The target is a DUF4268 domain-containing protein from Methanobrevibacter, and the sequence used here may represent just one domain of it. The binding site is mostly helical. It takes in a helix end with its adjoining loop, a second helical surface and a short neighbouring segment, and the binder is a nanobody.

Target sequence: MASEKTVKRLQYEYWRKLNVVLIDDYPDFKPKMVKGNAYYLPLGNKFARISMSVNSIKKIQECKIIISHKQGLYNYLEQNKEQIENMVGIKLNWECKSDGNSYIGLFKYFDIVDEENWDDAIKWHLDIASMLFTEFSIWISMY

Starting nanobody: DVQLQASGGGSVQAGGSLRLSCVASQNISRFFLIGWYRQVPGSQRERVALIIDDEPDYAGSVEGRFTISRDNAKNSIYLQMNNLKPEDSAVYYCRAYRGNDYWGQGTQVTVSS

Modelled complex:
Amino acid sequence: MASEKTVKRLQYEYWRKLNVVLIDDYPDFKPKMVKGNAYYLPLGNKFARISMSVNSIKKIQECKIIISHKQGLYNYLEQNKEQIENMVGIKLNWECKSDGNSYIGLFKYFDIVDEENWDDAIKWHLDIASMLFTEFSIWISMY
Amino acid sequence: DVQLQASGGGSVQAGGSLRLSCVASQNISRFFLIGWYRQVPGSQRERVALIIDDEPDYAGSVEGRFTISRDNAKNSIYLQMNNLKPEDSAVYYCRAYRGNDYWGQGTQVTVSS
């Protein structure tokens, strides 16, 4: 297991490298400095945001919409799940949790200590985030 | 900016075949999602066949009958449509996506019984 200090350094470096790719290819997003395990992006609604994250213990990367304490918005989106997934072409994980938050997204295997895999992981994070932003911004604007 | 030009539509009898082509003005290997959607008047566009992160994906209604492919050297995306049915009649649109979302102008497919 990598030390906690090493993981924090790698996370910071990962997001800095992600920002370089973001500036070049993802015009809907603006870069920002991130030091923790999660990079948040706005989604045009105060109750919803996109989270790109890494978990060094579970060895996963995750990209998801977080809906904070607004079950009406989640229910609206879930009622249209088939149409949304048909448009994006990928089955998503839809979860309503007891903490009052709801989550819509994907995860996959990723170990941040394997730096040779960073380019692919960054591409995945941004591609999924951009796809979620594009499709869900439309649906949320109609809510 | 990327431009997509779709072609290959037409009229065919049920059981027939058509091959759609979509030519991109730029390198298609850079896109996360490329492929085909279709739309009938009064309905939303629906997924037909996509290549997402290099993996093919098909709608259930076309699986086994349609095949998506690409030729990166020609910046082209193809849809081979076999055993066509009247319910396949639609305007077919190609899409290329990474960060930016590009759509072709569409090509009409009409399948008569």

Residues are numbered sequentially along each chain, not by an antibody scheme. All the effects described are calculated from the interfaces of predicted structures, and neither structures nor outcomes are measured.

In the starting complex, the nanobody's framework meets the target's Q83, N86 and M87, while CDR2 lies over the target loop at G89 and I90. CDR1 and CDR3 face the helix running from K123 to T134, and CDR3 also reaches the target's Y26. Each variant makes one substitution in the parent sequence, meaning the best design up to that point.

R98Y, in CDR3, greatly reduces predicted binding. The arginine forms a salt bridge with the target's D127, hydrogen bonds to Y26 and packs against Y26 and K123, although it sits close to the like charge of K123. With tyrosine, the model cannot place the nanobody reliably, so there are no new contacts to compare. Losing the salt bridge may matter in this parent, but that remains an inference.

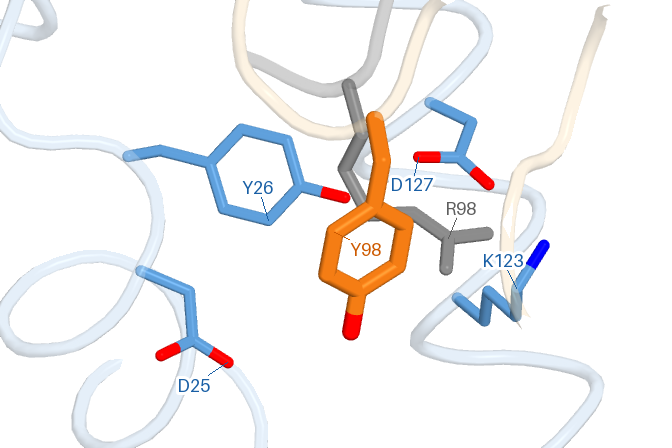
R98Y is shown with target residues D25, Y26, K123 and D127, with the old side chain in gray, the new one in orange and the target's residues in blue. Here and below, any dashes link polar atoms that lie close in one sampled model; the discussion ignores those that don't recur across predictions.

With L50F in CDR2, predicted affinity is much lower. The leucine only grazes the target's G89, and the phenylalanine variant yields no dependable binding geometry. A position with little direct contact may still have little room for a larger, rigid ring, though the contacts do not establish the cause.

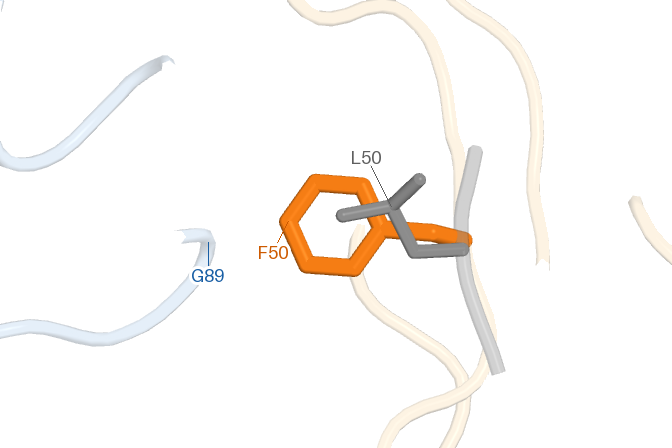
L50F is shown with target residue G89.

G99S, in CDR3, leaves predicted binding essentially unchanged. Glycine has only fleeting contact with the target's D25, Y26, D28 and S130, whereas serine packs against Y26. There is evidently space for a small side chain, but this one brings no net benefit, and the starting design remains the parent.

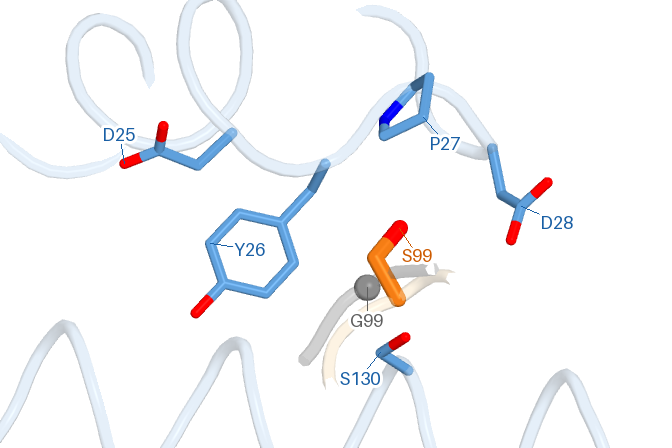
G99S is shown among target residues D25, Y26, P27, D28 and S130.

Predicted binding is sharply reduced by F32T in CDR1. The phenylalanine rests against the target's D127 and M131, which lie one helical turn apart. Threonine is shorter and more polar and probably cannot cover the same surface. No convincing complex is predicted for it.

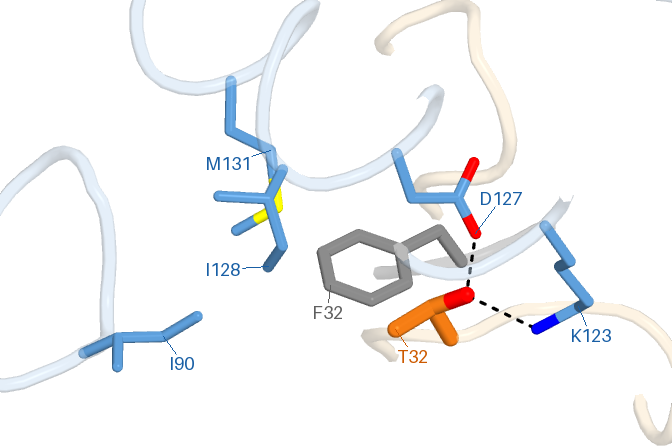
F32T is shown with target residues I90, K123, D127, I128 and M131.

D57N, in CDR2, gives higher predicted affinity. The aspartate just brushes the target's G89, while asparagine hydrogen bonds to that residue's backbone. The two side chains are almost the same size, but the amide is neutral and can donate a hydrogen bond, which a charged carboxylate cannot. That plausibly suits the exposed backbone of a glycine loop. This variant becomes the parent sequence.

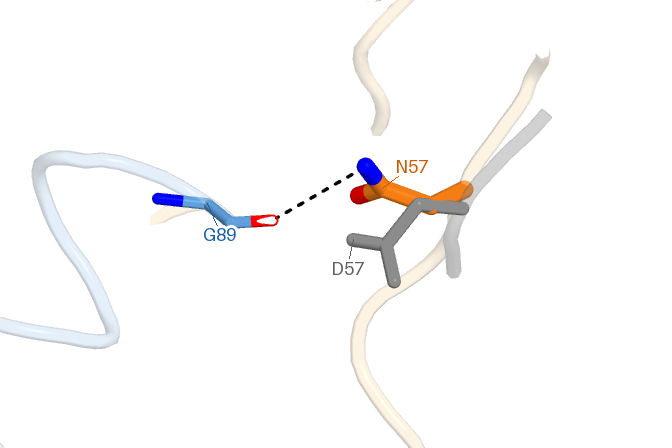
D57N is shown beside target residue G89.

For D53Q, also in CDR2, predicted affinity is lower. The aspartate lies at the edge of contact with the target's K123, and the glutamine makes equally marginal contact with W124. Removing a negative charge near a lysine may cost some electrostatic attraction, but such slight contacts leave the reason uncertain.

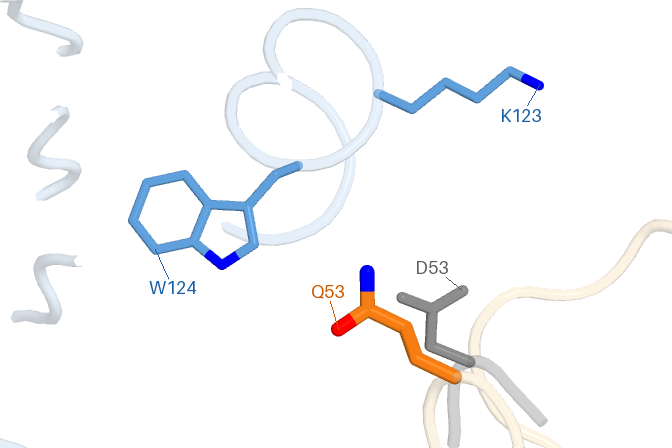
D53Q is shown with target residues K123 and W124.

F32H reduces predicted binding severely. In the current parent, the nanobody's F32 packs against the target's D127, and with histidine the binding orientation becomes uncertain. Histidine keeps a flat aromatic ring, but a smaller and more polar one, which suggests that aromatic character alone is insufficient here.

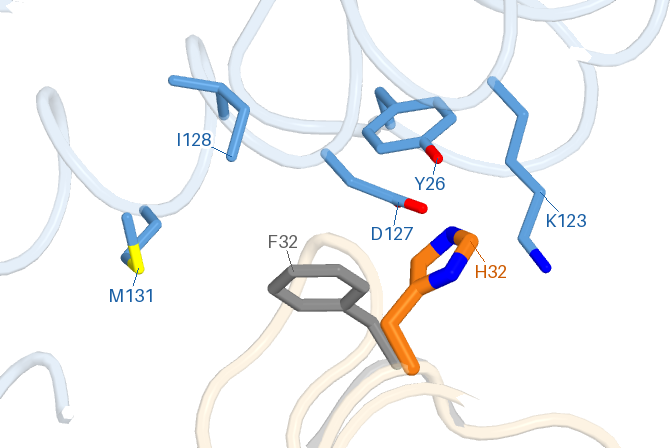
F32H, laid onto the earlier design's pose, is shown with target residues Y26, K123, D127, I128 and M131.

When R98S is introduced in CDR3, predicted binding is reduced. Arginine's salt bridge to the target's D127 and its packing on Y26 give way to hydrogen bonds from serine to K123 and D127, and the repulsion from K123 disappears. Elsewhere, the nanobody's F32 gains packing on the target's I90 and I128, and its D53 forms a salt bridge with K108, but its Y97 loses packing on T134. The new contacts apparently do not repay what is lost with the long side chain.

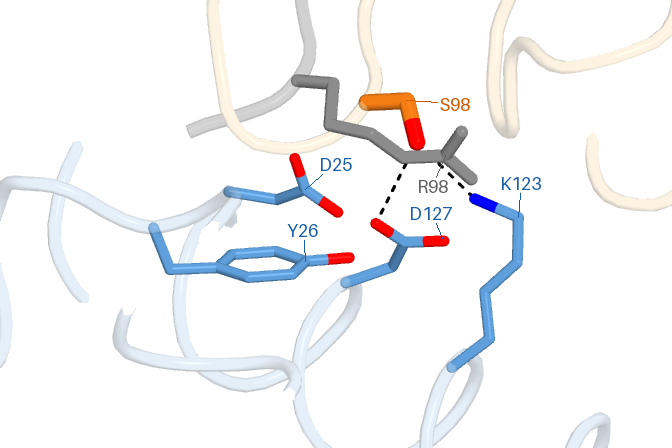
R98S is shown with target residues D25, Y26, K123 and D127.

Predicted affinity is far lower with F32V. The phenylalanine's packing against the target's D127 has no identifiable counterpart, because the variant lacks a trustworthy modelled complex. Valine is nonpolar but short, so hydrophobicity without sufficient reach seems inadequate.

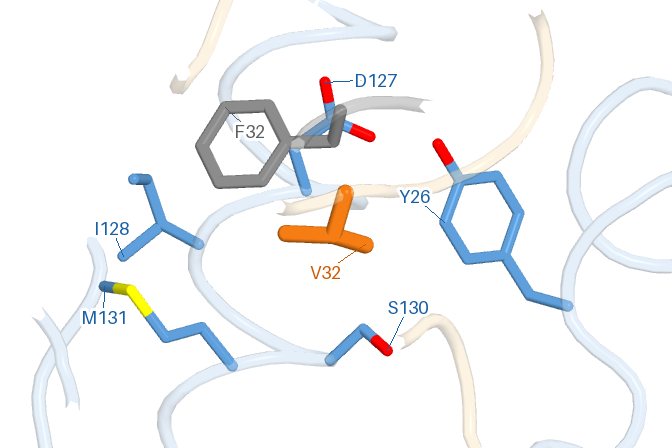
F32V is shown with target residues Y26, D127, I128, S130 and M131.

I52H, in CDR2, strongly reduces predicted binding. Isoleucine packs against both G89 and I90 of the target, while histidine keeps only the I90 contact. A polar ring is probably a poorer match for this nonpolar patch than a branched hydrocarbon.

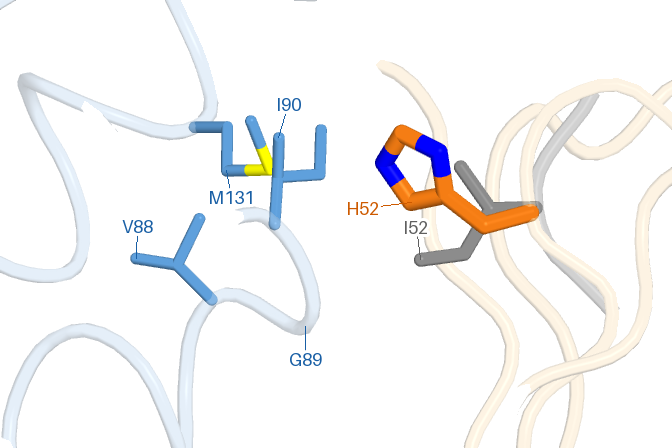
I52H is shown with target residues V88, G89, I90 and M131.

Predicted binding is improved by G99A in CDR3. In place of glycine's glancing contacts with the target's D25 to D28 segment and S130, alanine sets its methyl group against Y26. It may also stiffen the nanobody's loop. Serine reaches the same tyrosine without benefit, perhaps because its hydroxyl is costly to shield from water, although it is tested in an earlier parent. G99A joins D57N in the parent sequence.

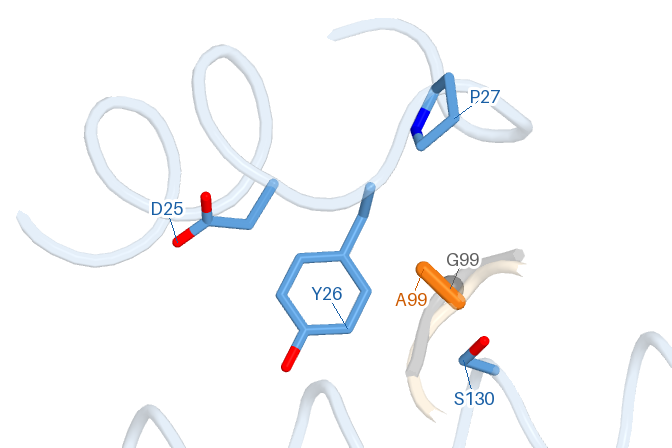
G99A is shown with target residues D25, Y26, P27 and S130.

F32L gives much lower predicted affinity. Leucine packs against the target's D127 and M131, just as phenylalanine does, so the identity of the partners does not explain the loss. The broad, flat ring may fit them more closely than leucine can.

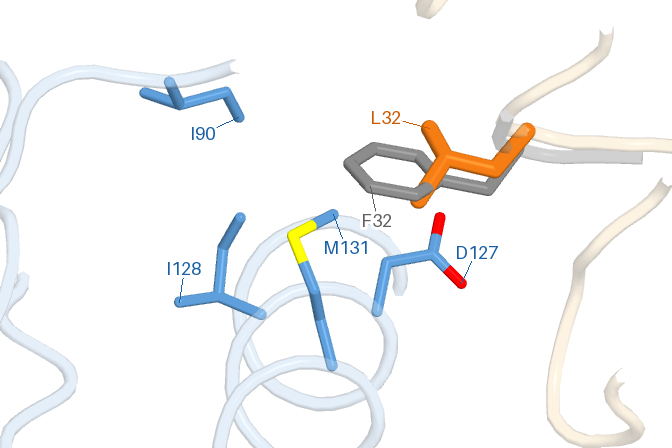
F32L is shown with target residues I90, D127, I128 and M131.

R98Y, now made in the parent carrying D57N and G99A, improves predicted binding. Here the arginine still bridges to the target's D127 and lies near the like charge of K123, but no longer engages Y26. Tyrosine gives up both charge interactions to pack against D25 and hydrogen bond to it. The wider interface adjusts as well. The nanobody's R30 gains a backbone hydrogen bond to the target's K123, F32 gains packing on I90, and Y37 bonds to the backbone of N86. Meanwhile, its R45 loses a backbone hydrogen bond to Q83, R47 loses packing on N86, and Y97 loses its bond to the backbone of M131.

The same substitution greatly reduces predicted binding in the starting design, so its effect depends on context. The adjacent A99 may take over the contact with the target's Y26 and free position 98, but no variant separates its role from that of N57. R98Y is carried forward.

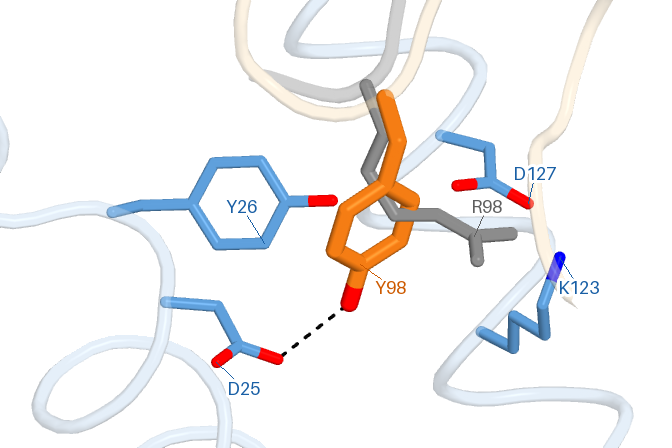
R98Y is shown with target residues D25, Y26, K123 and D127.

With F32I, predicted binding is heavily reduced. The phenylalanine now contacts the target's I90, D127, I128 and M131, spanning the loop and the helix, whereas the isoleucine variant cannot be positioned with confidence. As with the other replacements here, the likely shortfall is the size and shape of the nonpolar surface.

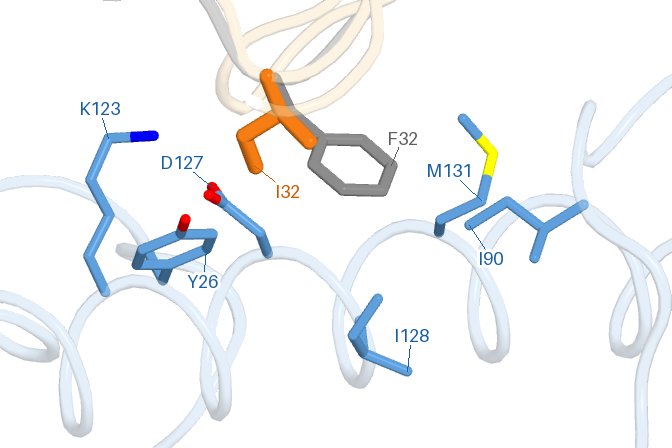
F32I, laid onto the earlier design's pose, is shown with target residues Y26, I90, K123, D127, I128 and M131.

N57K, in CDR2, makes predicted affinity far lower. Asparagine's hydrogen bond to the backbone of the target's G89 is lost, and lysine merely skims I90. The nanobody's F32 also loses its packing on I90. Lysine can donate hydrogen bonds too, but it is probably too long and flexible to do so here. Since aspartate is also less favorable, a short, neutral amide appears the best fit of those tried.

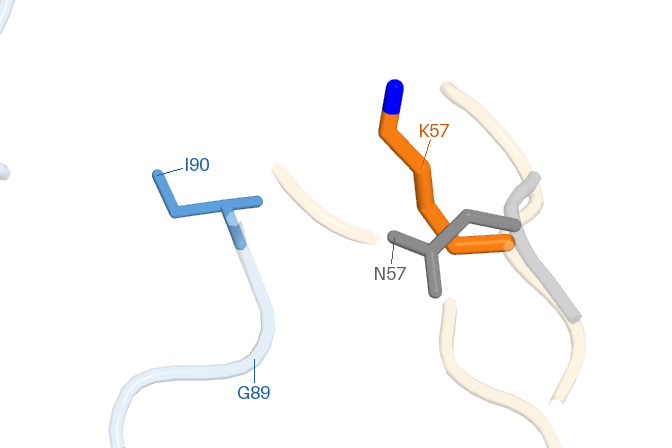
N57K is shown with target residues G89 and I90.

The best design overall combines D57N, G99A and R98Y. Its predicted binding is greatly improved over the starting nanobody, and its interface is modelled with confidence.

Final nanobody: DVQLQASGGGSVQAGGSLRLSCVASQNISRFFLIGWYRQVPGSQRERVALIIDDEPNYAGSVEGRFTISRDNAKNSIYLQMNNLKPEDSAVYYCRAYYANDYWGQGTQVTVSS

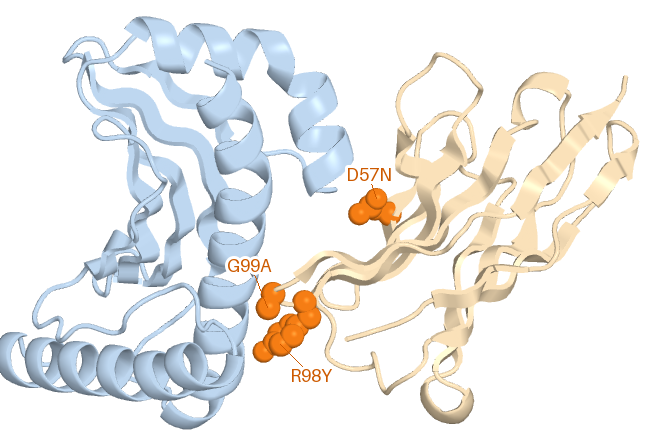
The whole final complex shows the target in pale blue and the nanobody in pale orange, with the side chains changed by D57N, R98Y and G99A as orange spheres.

For this target, the predictions favor a nanobody with phenylalanine at position 32, covering the target's I90, D127, I128 and M131. Over the target's G89 and I90 loop, they favor a branched nonpolar side chain at 52 and a short amide at 57 to bond with the backbone. In CDR3, they favor alanine at 99 against the target's Y26 and, with A99 and N57 in place, tyrosine at 98 against D25. Without those two substitutions, arginine is preferred at 98.

Other modelled contacts are untested by substitution. The nanobody's Y97 engages the target's S130, M131 and T134, and its R30 meets K123. Its Y37, Q44, R45, R47, R95 and W103 hold the target's Q83 to M87 stretch, largely through hydrogen bonds involving backbone atoms.

The predictions argue against smaller or more polar replacements for the nanobody's F32, a bulky ring at 50, histidine at 52, glutamine in place of D53, a charged residue at 57 and serine at 98.